Any binder for this site on a thioesterase from Acuticoccus faced a problem of mixed chemistry. Charged, polar and greasy groups share the surface, and each polar group stripped of its water needs a new partner to repay the cost.

The target sequence was: MRPPPSRLSDYPLSETFTTRWADNDIYGHINNAAYYGFIDTAVNRFMIARAGIDIHSGPVIALVVETGCRYHAPLSFPQDVVVALKVARIGNSSVTWHAGLFEAPTEEGATAAAEAHFTHVLVDRDTRRPAAWPDRMRDALASAMA

The starting design, a 72-residue minibinder, was: QDSMEDVDRYAWDIRARHAAGELPEGTVLSRTFDLGDGIALTVTAEVEDGALTIRFDYRPTDPNVTIDDFDD

The two are predicted to dock like this:
Amino acid sequence: MRPPPSRLSDYPLSETFTTRWADNDIYGHINNAAYYGFIDTAVNRFMIARAGIDIHSGPVIALVVETGCRYHAPLSFPQDVVVALKVARIGNSSVTWHAGLFEAPTEEGATAAAEAHFTHVLVDRDTRRPAAWPDRMRDALASAMA
Amino acid sequence: QDSMEDVDRYAWDIRARHAAGELPEGTVLSRTFDLGDGIALTVTAEVEDGALTIRFDYRPTDPNVTIDDFDD
């Protein structure tokens, strides 16, 4: 059974991104690199602001190990894009984010034009070996679960 | 050694072919890129229920370092 695209209301977090001419491909649709950039920015903004990761000098860093995106409908410049986020799974040293991409302006019942996932692994900055989530970071991730 | 521009072009072409109706239901495409610095990237595309999914899997090329060392 094919699940329907997620709705904006399925996500506890969202952020609106301005699009640019260069974000469109030759078919007039926002390209993969732009979608990745929006999601990556939103996730990292959460990690810095809410989970307290110190990207400059902290002992741990988060590395992307897998992403994917399912495309239901195109989005296009000059529309802005809403990136909606939730944490789908928290492992000992990993987290999987789910994202929905929506045209802006949007509404609670709107369905996602694209659905993505990003899996990050927390590693020691120096050794790059997996590190367990500190309690503060794990709690922040848990607060975004849905 | 491949570049991220090569990866982006491959993914772009797949989206363009899907938008043009050129990728039938059940299509699966895959290509692995050697990005250098011990990183391989496999891009996998699949058409299911009319929707296109593109995945990017980043793996070290060192066989002693795997994603399985995490918390599966």
């Amino acid at each position: 059974m094919r699940p329907p695209p997620s709705r904006l209301s399925d996500y506890p977090l969202s952020e609106t991104f301005t699009t640019r001419w260069a974000d469109n491909d030759i078919y007039g649709h926002i390209n993969n690199a732009a979608y990745y950039g929006f999601i990556d920015t939103a996730v990292n903004r959460f990690m810095i602001a809410r989970a307290g990761i110190d990207i400059h000098s902290g002992p741990v860093i988060a590395l992307v190990v897998e992403t994917g995106c399912r495309y239901h409908a195109p989005l296009s410049f000059p529309q802005d894009v809403v990136v909606a986020l939730k944490v789908a799974r928290i492992g000992n040293s990993s987290v999987t984010w789910h994202a929905g991409l929506f045209e802006a302006p949007t509404e609670e019942g709107a369905t996602a034009a694209a659905e993505a996932h990003f899996t990050h692994v927390l590693v020691d900055r120096d050794t790059r070996r997996p590190a367990a989530w500190p309690d503060r970071m794990r709690d922040a991730l848990a607060s975004a679960m849905a | 050694q491949d570049s991220m521009e090569d990866v982006d072009r491959y993914a772009w072409d797949i989206r363009a072919r899907h938008a043009a109706g050129e990728l039938p239901e059940g299509t699966v495409l895959s290509r692995t890129f050697d990005l250098g610095d011990g990183i391989a990237l496999t891009v996998t595309a699949e058409v299911e229920d009319g929707a296109l999914t593109i995945r990017f899997d980043y793996r070290p090329t060192d066989p002693n370092v795997t994603i399985d060392d995490f918390d599966d």

All structures, and all verdicts on whether a swap helped binding, were computed rather than measured. Each variant was made from the best design so far, called the template, and compared with it.

The first variant, I54T/Y58L, was a predicted loss for binding. Both swaps lay in the binder's third strand, where one made a greasy side chain smaller and more polar and the other removed an aromatic ring. Neither this variant nor the start could be placed reliably on the target, so contacts could not explain the result.

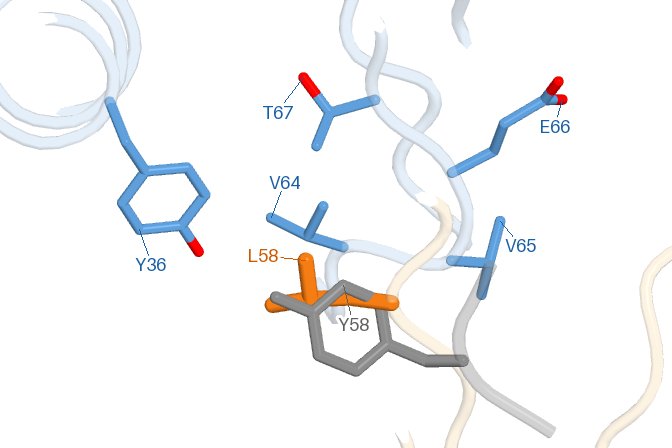
The Y58L swap is shown with target Tyr36 and Val64 to Thr67, with the old side chain gray, the new one orange and target residues blue. Throughout, dashed lines are the polar contacts of just the one model drawn; only those that persist from model to model count as bonds in the text.

A11N/W12Y/D49E was flagged for lower predicted affinity. It put an amide and a smaller aromatic ring into the binder's first helix and lengthened an acidic side chain in a loop. Again there was no dependable complex to interpret, and the start remained the template.

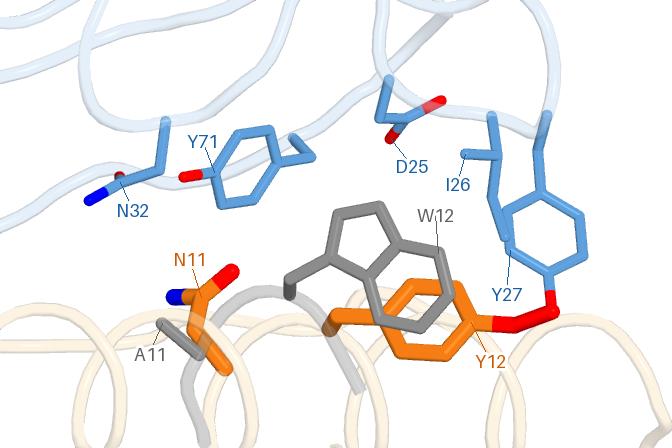
W12Y and A11N are shown with target Asp25, Ile26, Tyr27, Asn32 and Tyr71.

The bottom line on F56Q was greatly improved predicted binding. The binder, unplaced while it carried Phe56, now took up a well-defined position. Gln56, in its third strand, hydrogen-bonded to target Thr67 both backbone to backbone and through its side chain. An amide can satisfy a polar partner as a phenyl ring cannot, which probably helped align the two strands. This variant became the template.

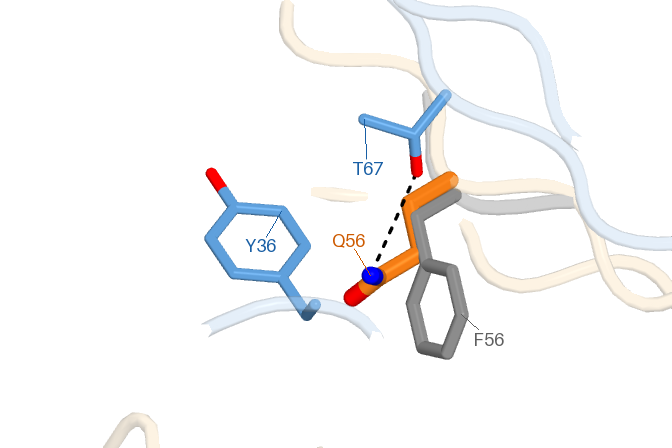
F56Q is shown with target Tyr36 and Thr67.

The model suggested that D49N severely hindered recognition of the target. The binder's loop residue Asp49 had only grazed target Arg2 and Arg70, yet with asparagine the complex was no longer predicted with confidence. The swap keeps nearly the same shape but removes a negative charge, so attraction to those arginines may have mattered even without close contact.

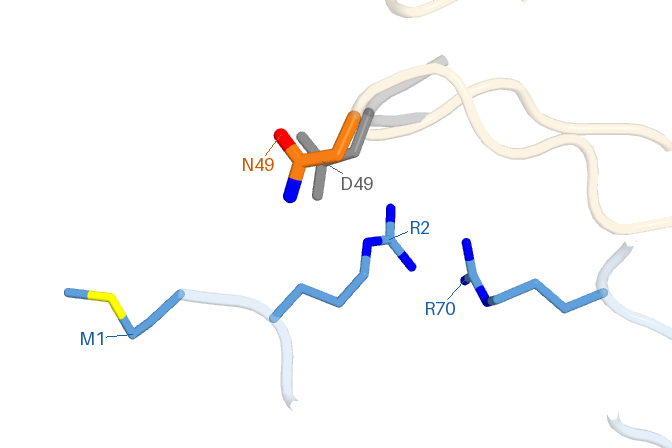
D49N appears beside target Met1, Arg2 and Arg70.

With D8V, predicted binding suffered. Asp8, in the binder's first helix, had brushed target Ala33, whereas valine found no lasting partner. Elsewhere, binder Asp71 lost its contact with target Gly91 and a hydrogen bond to Ser93. The local contacts did not explain that distant change.

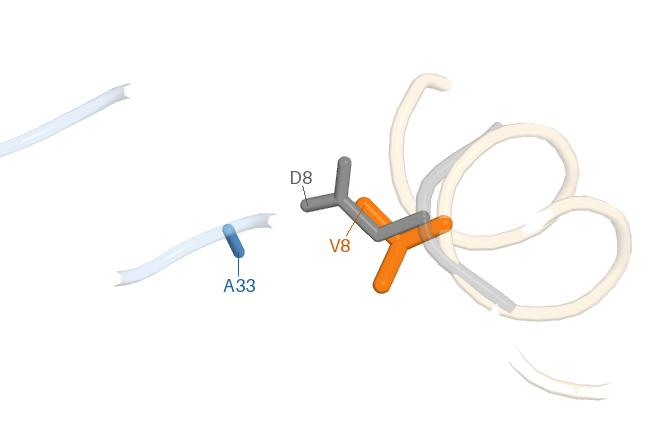
D8V is shown with target Ala33.

Against the template, T53D/F70L lost heavily on predicted binding. Binder Thr53, in the third strand, had hydrogen-bonded to target Arg70, while Phe70, in the binder's tail loop, had rested against target Val65, Ser94, Val121 and Pro130. The variant had no reliable placement. Leucine may have covered that patch less well than a ring, but either swap could have been responsible.

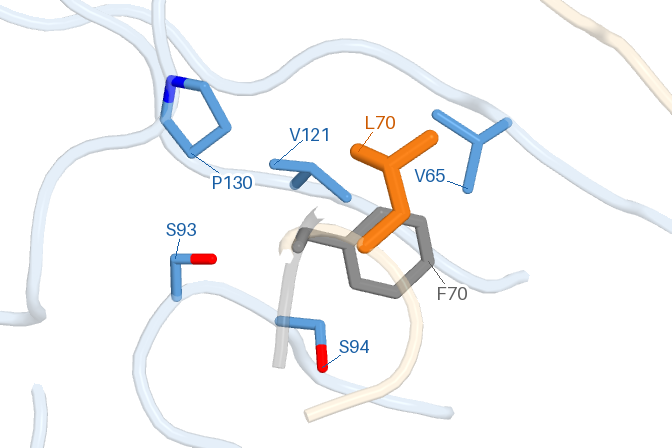
F70L is shown among target Val65, Ser93, Ser94, Val121 and Pro130.

Q56A/D72K read as a large loss for modelled binding. Alanine could not supply the side-chain hydrogen bond from binder Gln56 to target Thr67, and the binder's position became uncertain. Its terminal Asp72 had made no steady contact, so Q56A was the likelier cause, although the charge reversal could have contributed.

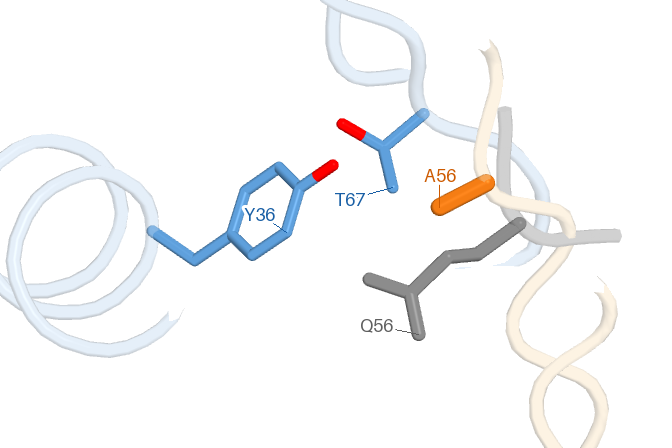
Q56A appears beside target Tyr36 and Thr67.

For F70Y/D71T, predicted affinity went down. Binder Tyr70 lay against target Val121 and Val123, giving up phenylalanine's contacts with Val65, Ser94 and Pro130. Binder Asp71 had touched target Gly91 and hydrogen-bonded to Asn92 and Ser93, but threonine held none of them. Binder Asp72 took over part of that role and Glu48 gained a salt bridge to target Arg70, apparently without making up the difference.

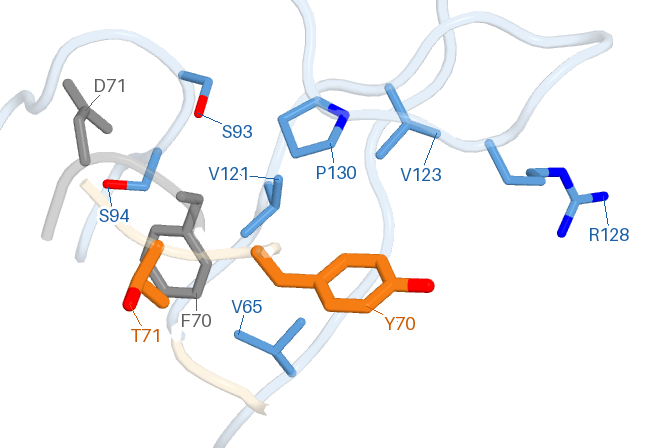
F70Y and D71T are shown with target residues including Val65, Ser93, Val121 and Val123.

The verdict on Q56V was much poorer predicted binding. Valine generally suits a strand, but its side chain cannot hydrogen-bond to target Thr67, and no trustworthy complex emerged. Together with the phenylalanine and alanine results, this single swap suggested that binder position 56 depended on glutamine's reach and polar tip.

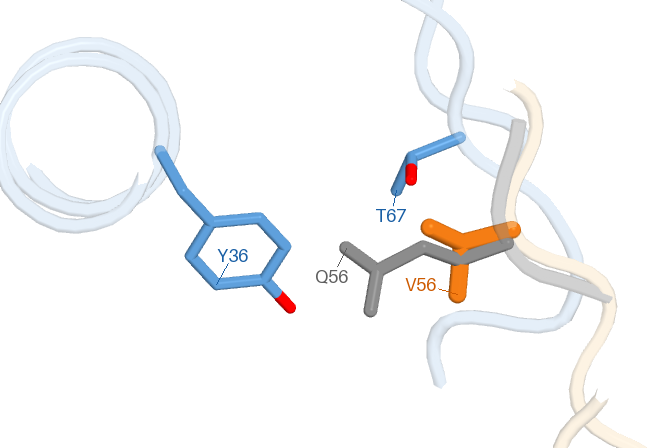
Q56V is laid onto the template's pose, with target Tyr36 and Thr67.

The calculations suggested that D8I/E48K/D57M hindered recognition. Binder Ile8 settled against target Ala33, and Met57 replaced an acid uncomfortably near target Glu66 with a neutral contact. However, Lys48 in the binder's second strand lost glutamate's salt bridge to target Arg2 and its backbone hydrogen bond to Arg70. Binder Thr53 and Asp71 also lost hydrogen bonds. Positive charge beside the arginines plausibly outweighed any gains.

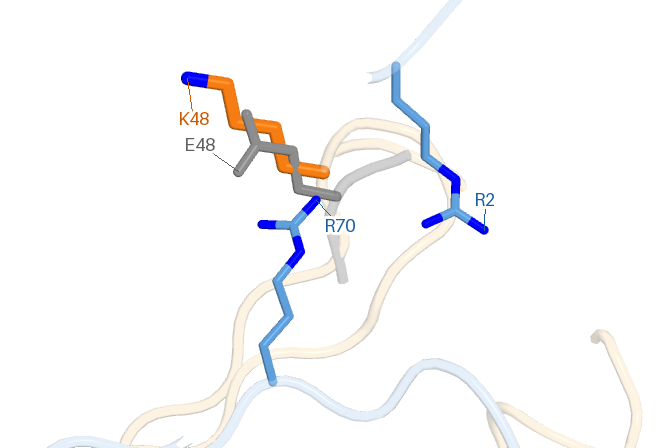
E48K is shown with target Arg2 and Arg70.

As for E48W/A51D/I67F, predicted binding suffered badly. Binder Glu48 had paired with target Arg2, Ala51 had leaned on target Arg70, and Ile67 in the tail had met target Val65 and Val121. With a charge removed, another introduced and all three side chains enlarged, the binder could not be positioned confidently. No one swap could be blamed.

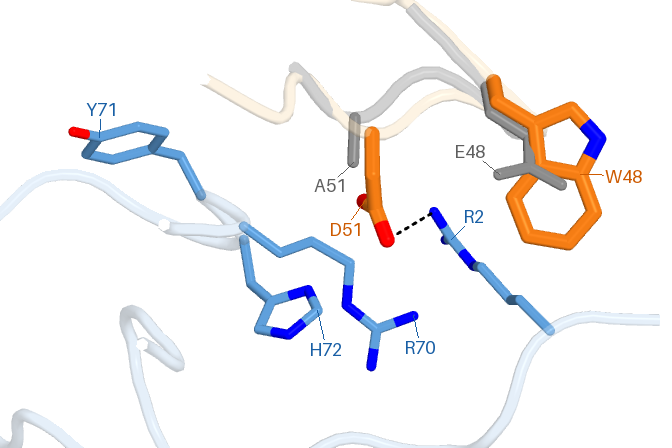
A51D and E48W appear with target Arg2, Arg70, Tyr71 and His72.

Compared with the template, L52A was expected to lose on binding. This third-strand position kept its backbone hydrogen bond to target Tyr71, and binder Arg15 even gained a contact with target Asn32. The contacts therefore left the loss unexplained, though alanine may have supported the binder's own strand and core less well.

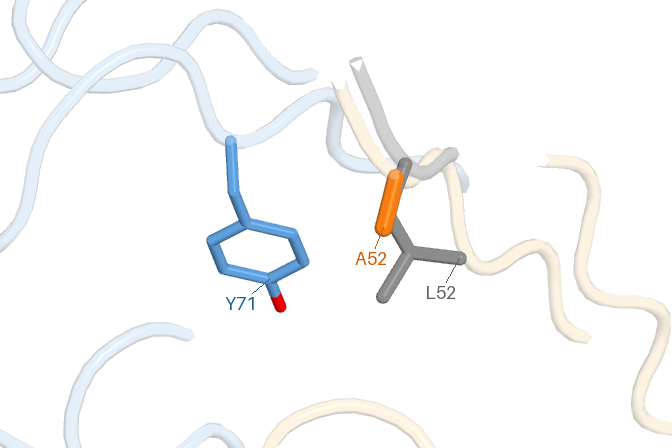
L52A is shown with target Tyr71.

D49W amounted to a loss for predicted binding. Where binder Asp49 had skimmed target Arg2 and Arg70, tryptophan lay against Met1 and Arg2. Meanwhile, binder Glu48 lost its salt bridge to Arg2, and Asp71 its contact with target Gly91. Both replacements at position 49 had thus fared worse, consistent with a preference for negative charge there.

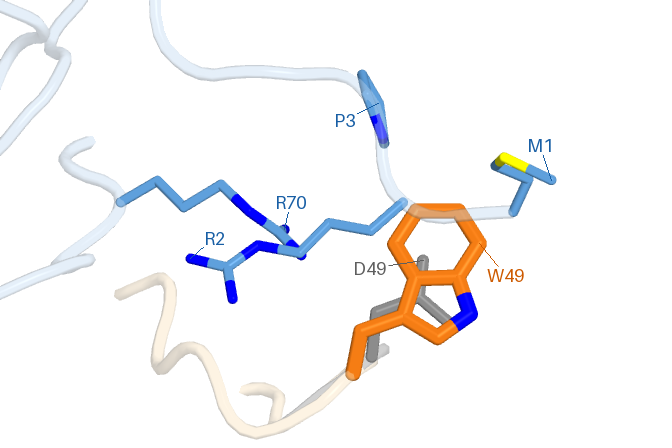
D49W appears beside target Met1, Arg2, Pro3 and Arg70.

Y58T/F70M was flagged for a steep fall in predicted affinity. Binder Tyr58 had covered target Val64 and Val65 while pairing with the Val65 backbone, and Phe70 had occupied the adjoining, largely greasy patch. Without the two rings, no convincing complex formed. Lost hydrophobic coverage was a reasonable explanation, though the swaps' shares could not be separated.

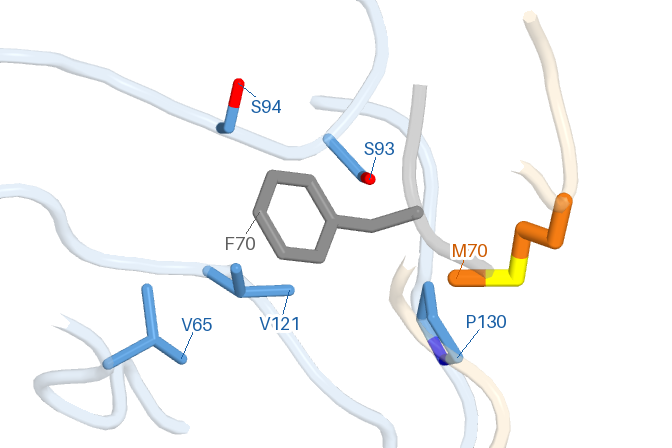
F70M is laid onto the template's pose, with target Val65, Ser93, Ser94, Val121 and Pro130.

The upshot of A16I was improved predicted binding. Ala16, in the binder's first helix, had scarcely reached target Tyr27, whereas isoleucine sat against it. Binder Ala19 also met Tyr27, Arg15 met target Asn32, and Trp12 traded target Ile26 for Asn31. The larger hydrocarbon probably seated the helix better against this loop, and the variant became the template.

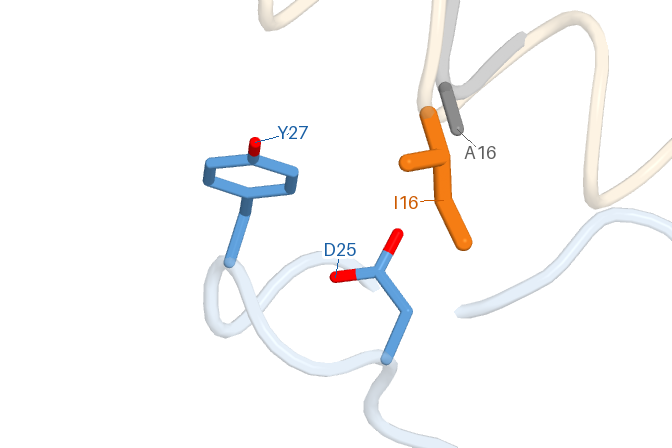
A16I is shown with target Asp25 and Tyr27.

The model suggested that A11S/W12Q/E48D greatly enhanced recognition. Binder Trp12 had simply rested against target Asp25 and Asn31. Gln12 kept the Asn31 contact and hydrogen-bonded to Asp25 and the Asn32 backbone, while binder Ile16 gained contact with target Ile26. Binder Ser11 only brushed Asn32, losing alanine's backbone hydrogen bond, and Asp48 preserved glutamate's links to target Arg2 and Arg70. Glutamine's fit to polar neighbors was an appealing explanation, but no variant isolated it. All three swaps entered the template.

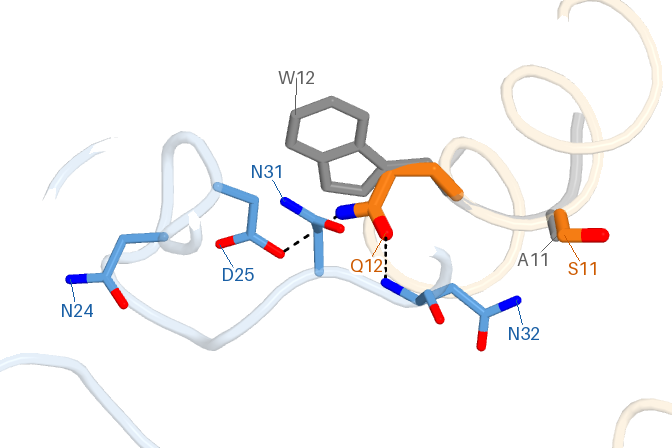
W12Q and A11S appear with target Asn24, Asp25, Asn31 and Asn32.

In the case of I54V/D69A, predicted binding was essentially unaffected. Like isoleucine, binder Val54 paired with the backbone of target Cys69 and touched Tyr71, as might be expected of a similar branched side chain. Binder position 69 exchanged a glancing contact with target Pro130 for equally light ones with Val65 and Val121. Binder Phe70 and Asp71 lost some contacts, including the latter's salt bridge to target Arg89, at no evident net cost. The template was kept.

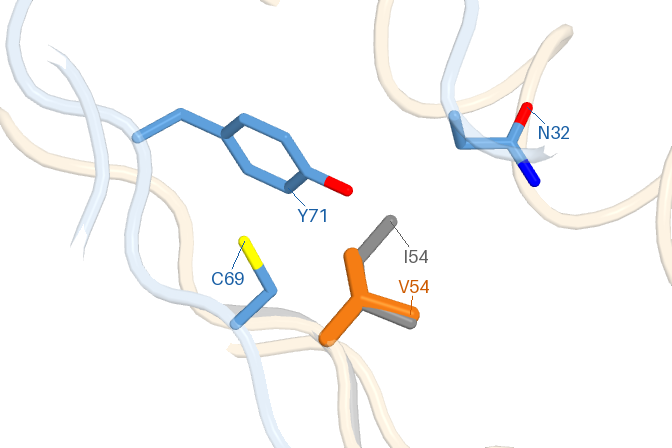
I54V is shown with target Asn32, Cys69 and Tyr71.

Against the template, D68F/F70Y won on predicted binding. In the binder's tail, Asp68 had lacked a steady partner, whereas Phe68 reached target Val65. Tyr70 kept the ring's contacts with target Val65, Ser94 and Val121 and added Pro130. A backbone hydrogen bond to target Ser93 passed from binder position 70 to Asp71, and binder Arg15 gained a hydrogen bond to target Asn32. Fuller burial of Val65 may have helped, but neither swap was tested alone, and F70Y had earlier fared worse alongside D71T. Both swaps were carried forward.

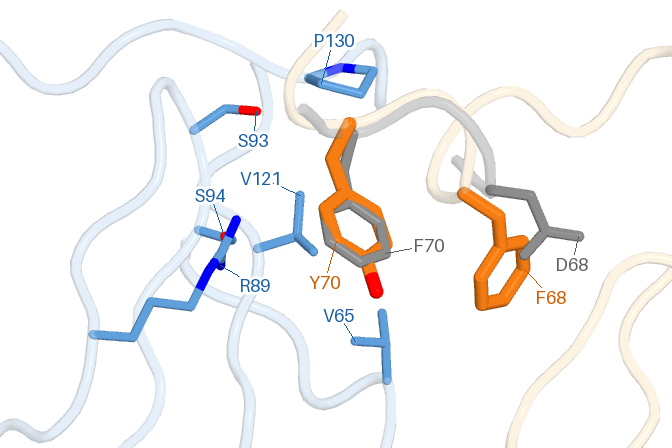
F70Y and D68F are shown with target Val65, Arg89, Ser93, Ser94, Val121 and Pro130.

That variant was the best overall, with a confidently modelled interface and far better predicted binding than the start. It carried A11S/W12Q/A16I/E48D/F56Q/D68F/F70Y.

Its sequence was: QDSMEDVDRYSQDIRIRHAAGELPEGTVLSRTFDLGDGIALTVTAEVDDGALTIRQDYRPTDPNVTIFDYDD

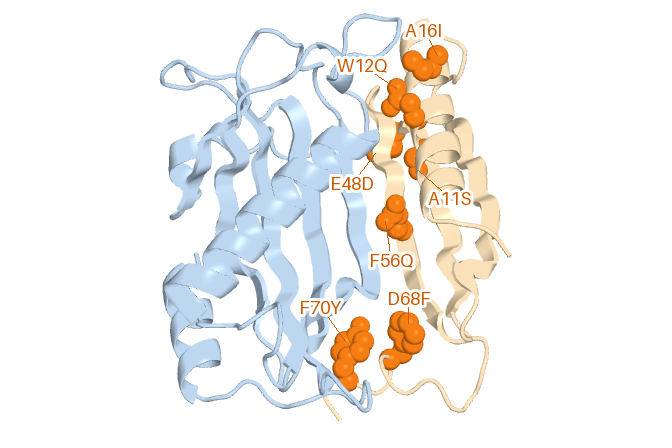
The whole final complex is shown with the target pale blue, the binder pale orange and the side chains that differ from the start as orange spheres.

Taken together, the predictions favored a binder whose third strand paired with the target's backbone, through binder positions 52, 54, 56 and 58 opposite target Tyr71, Cys69, Thr67 and Val65. Glutamine at 56 was the clearest side-chain preference. Leucine was preferred to alanine at 52, isoleucine or valine served at 54, and tyrosine at 58 covered the target's valines.

Around that strand, the favored designs placed acids at binder positions 48 and 49, near target Arg2 and Arg70. Their helix offered glutamine at 12 to target Asp25 and Asn32, and isoleucine at 16 to Tyr27. Their tail set aromatic rings at 68 and 70 against the target's Val65 patch, with Asp71 holding target Arg89 and the Gly91 to Ser94 stretch, although several of these preferences rested on combined swaps. The predictions argued against nonpolar side chains at 56, removing or reversing the negative charge facing the arginines, trading Asp8 for a greasy residue, and giving up Asp71 or the rings at 58 and 70.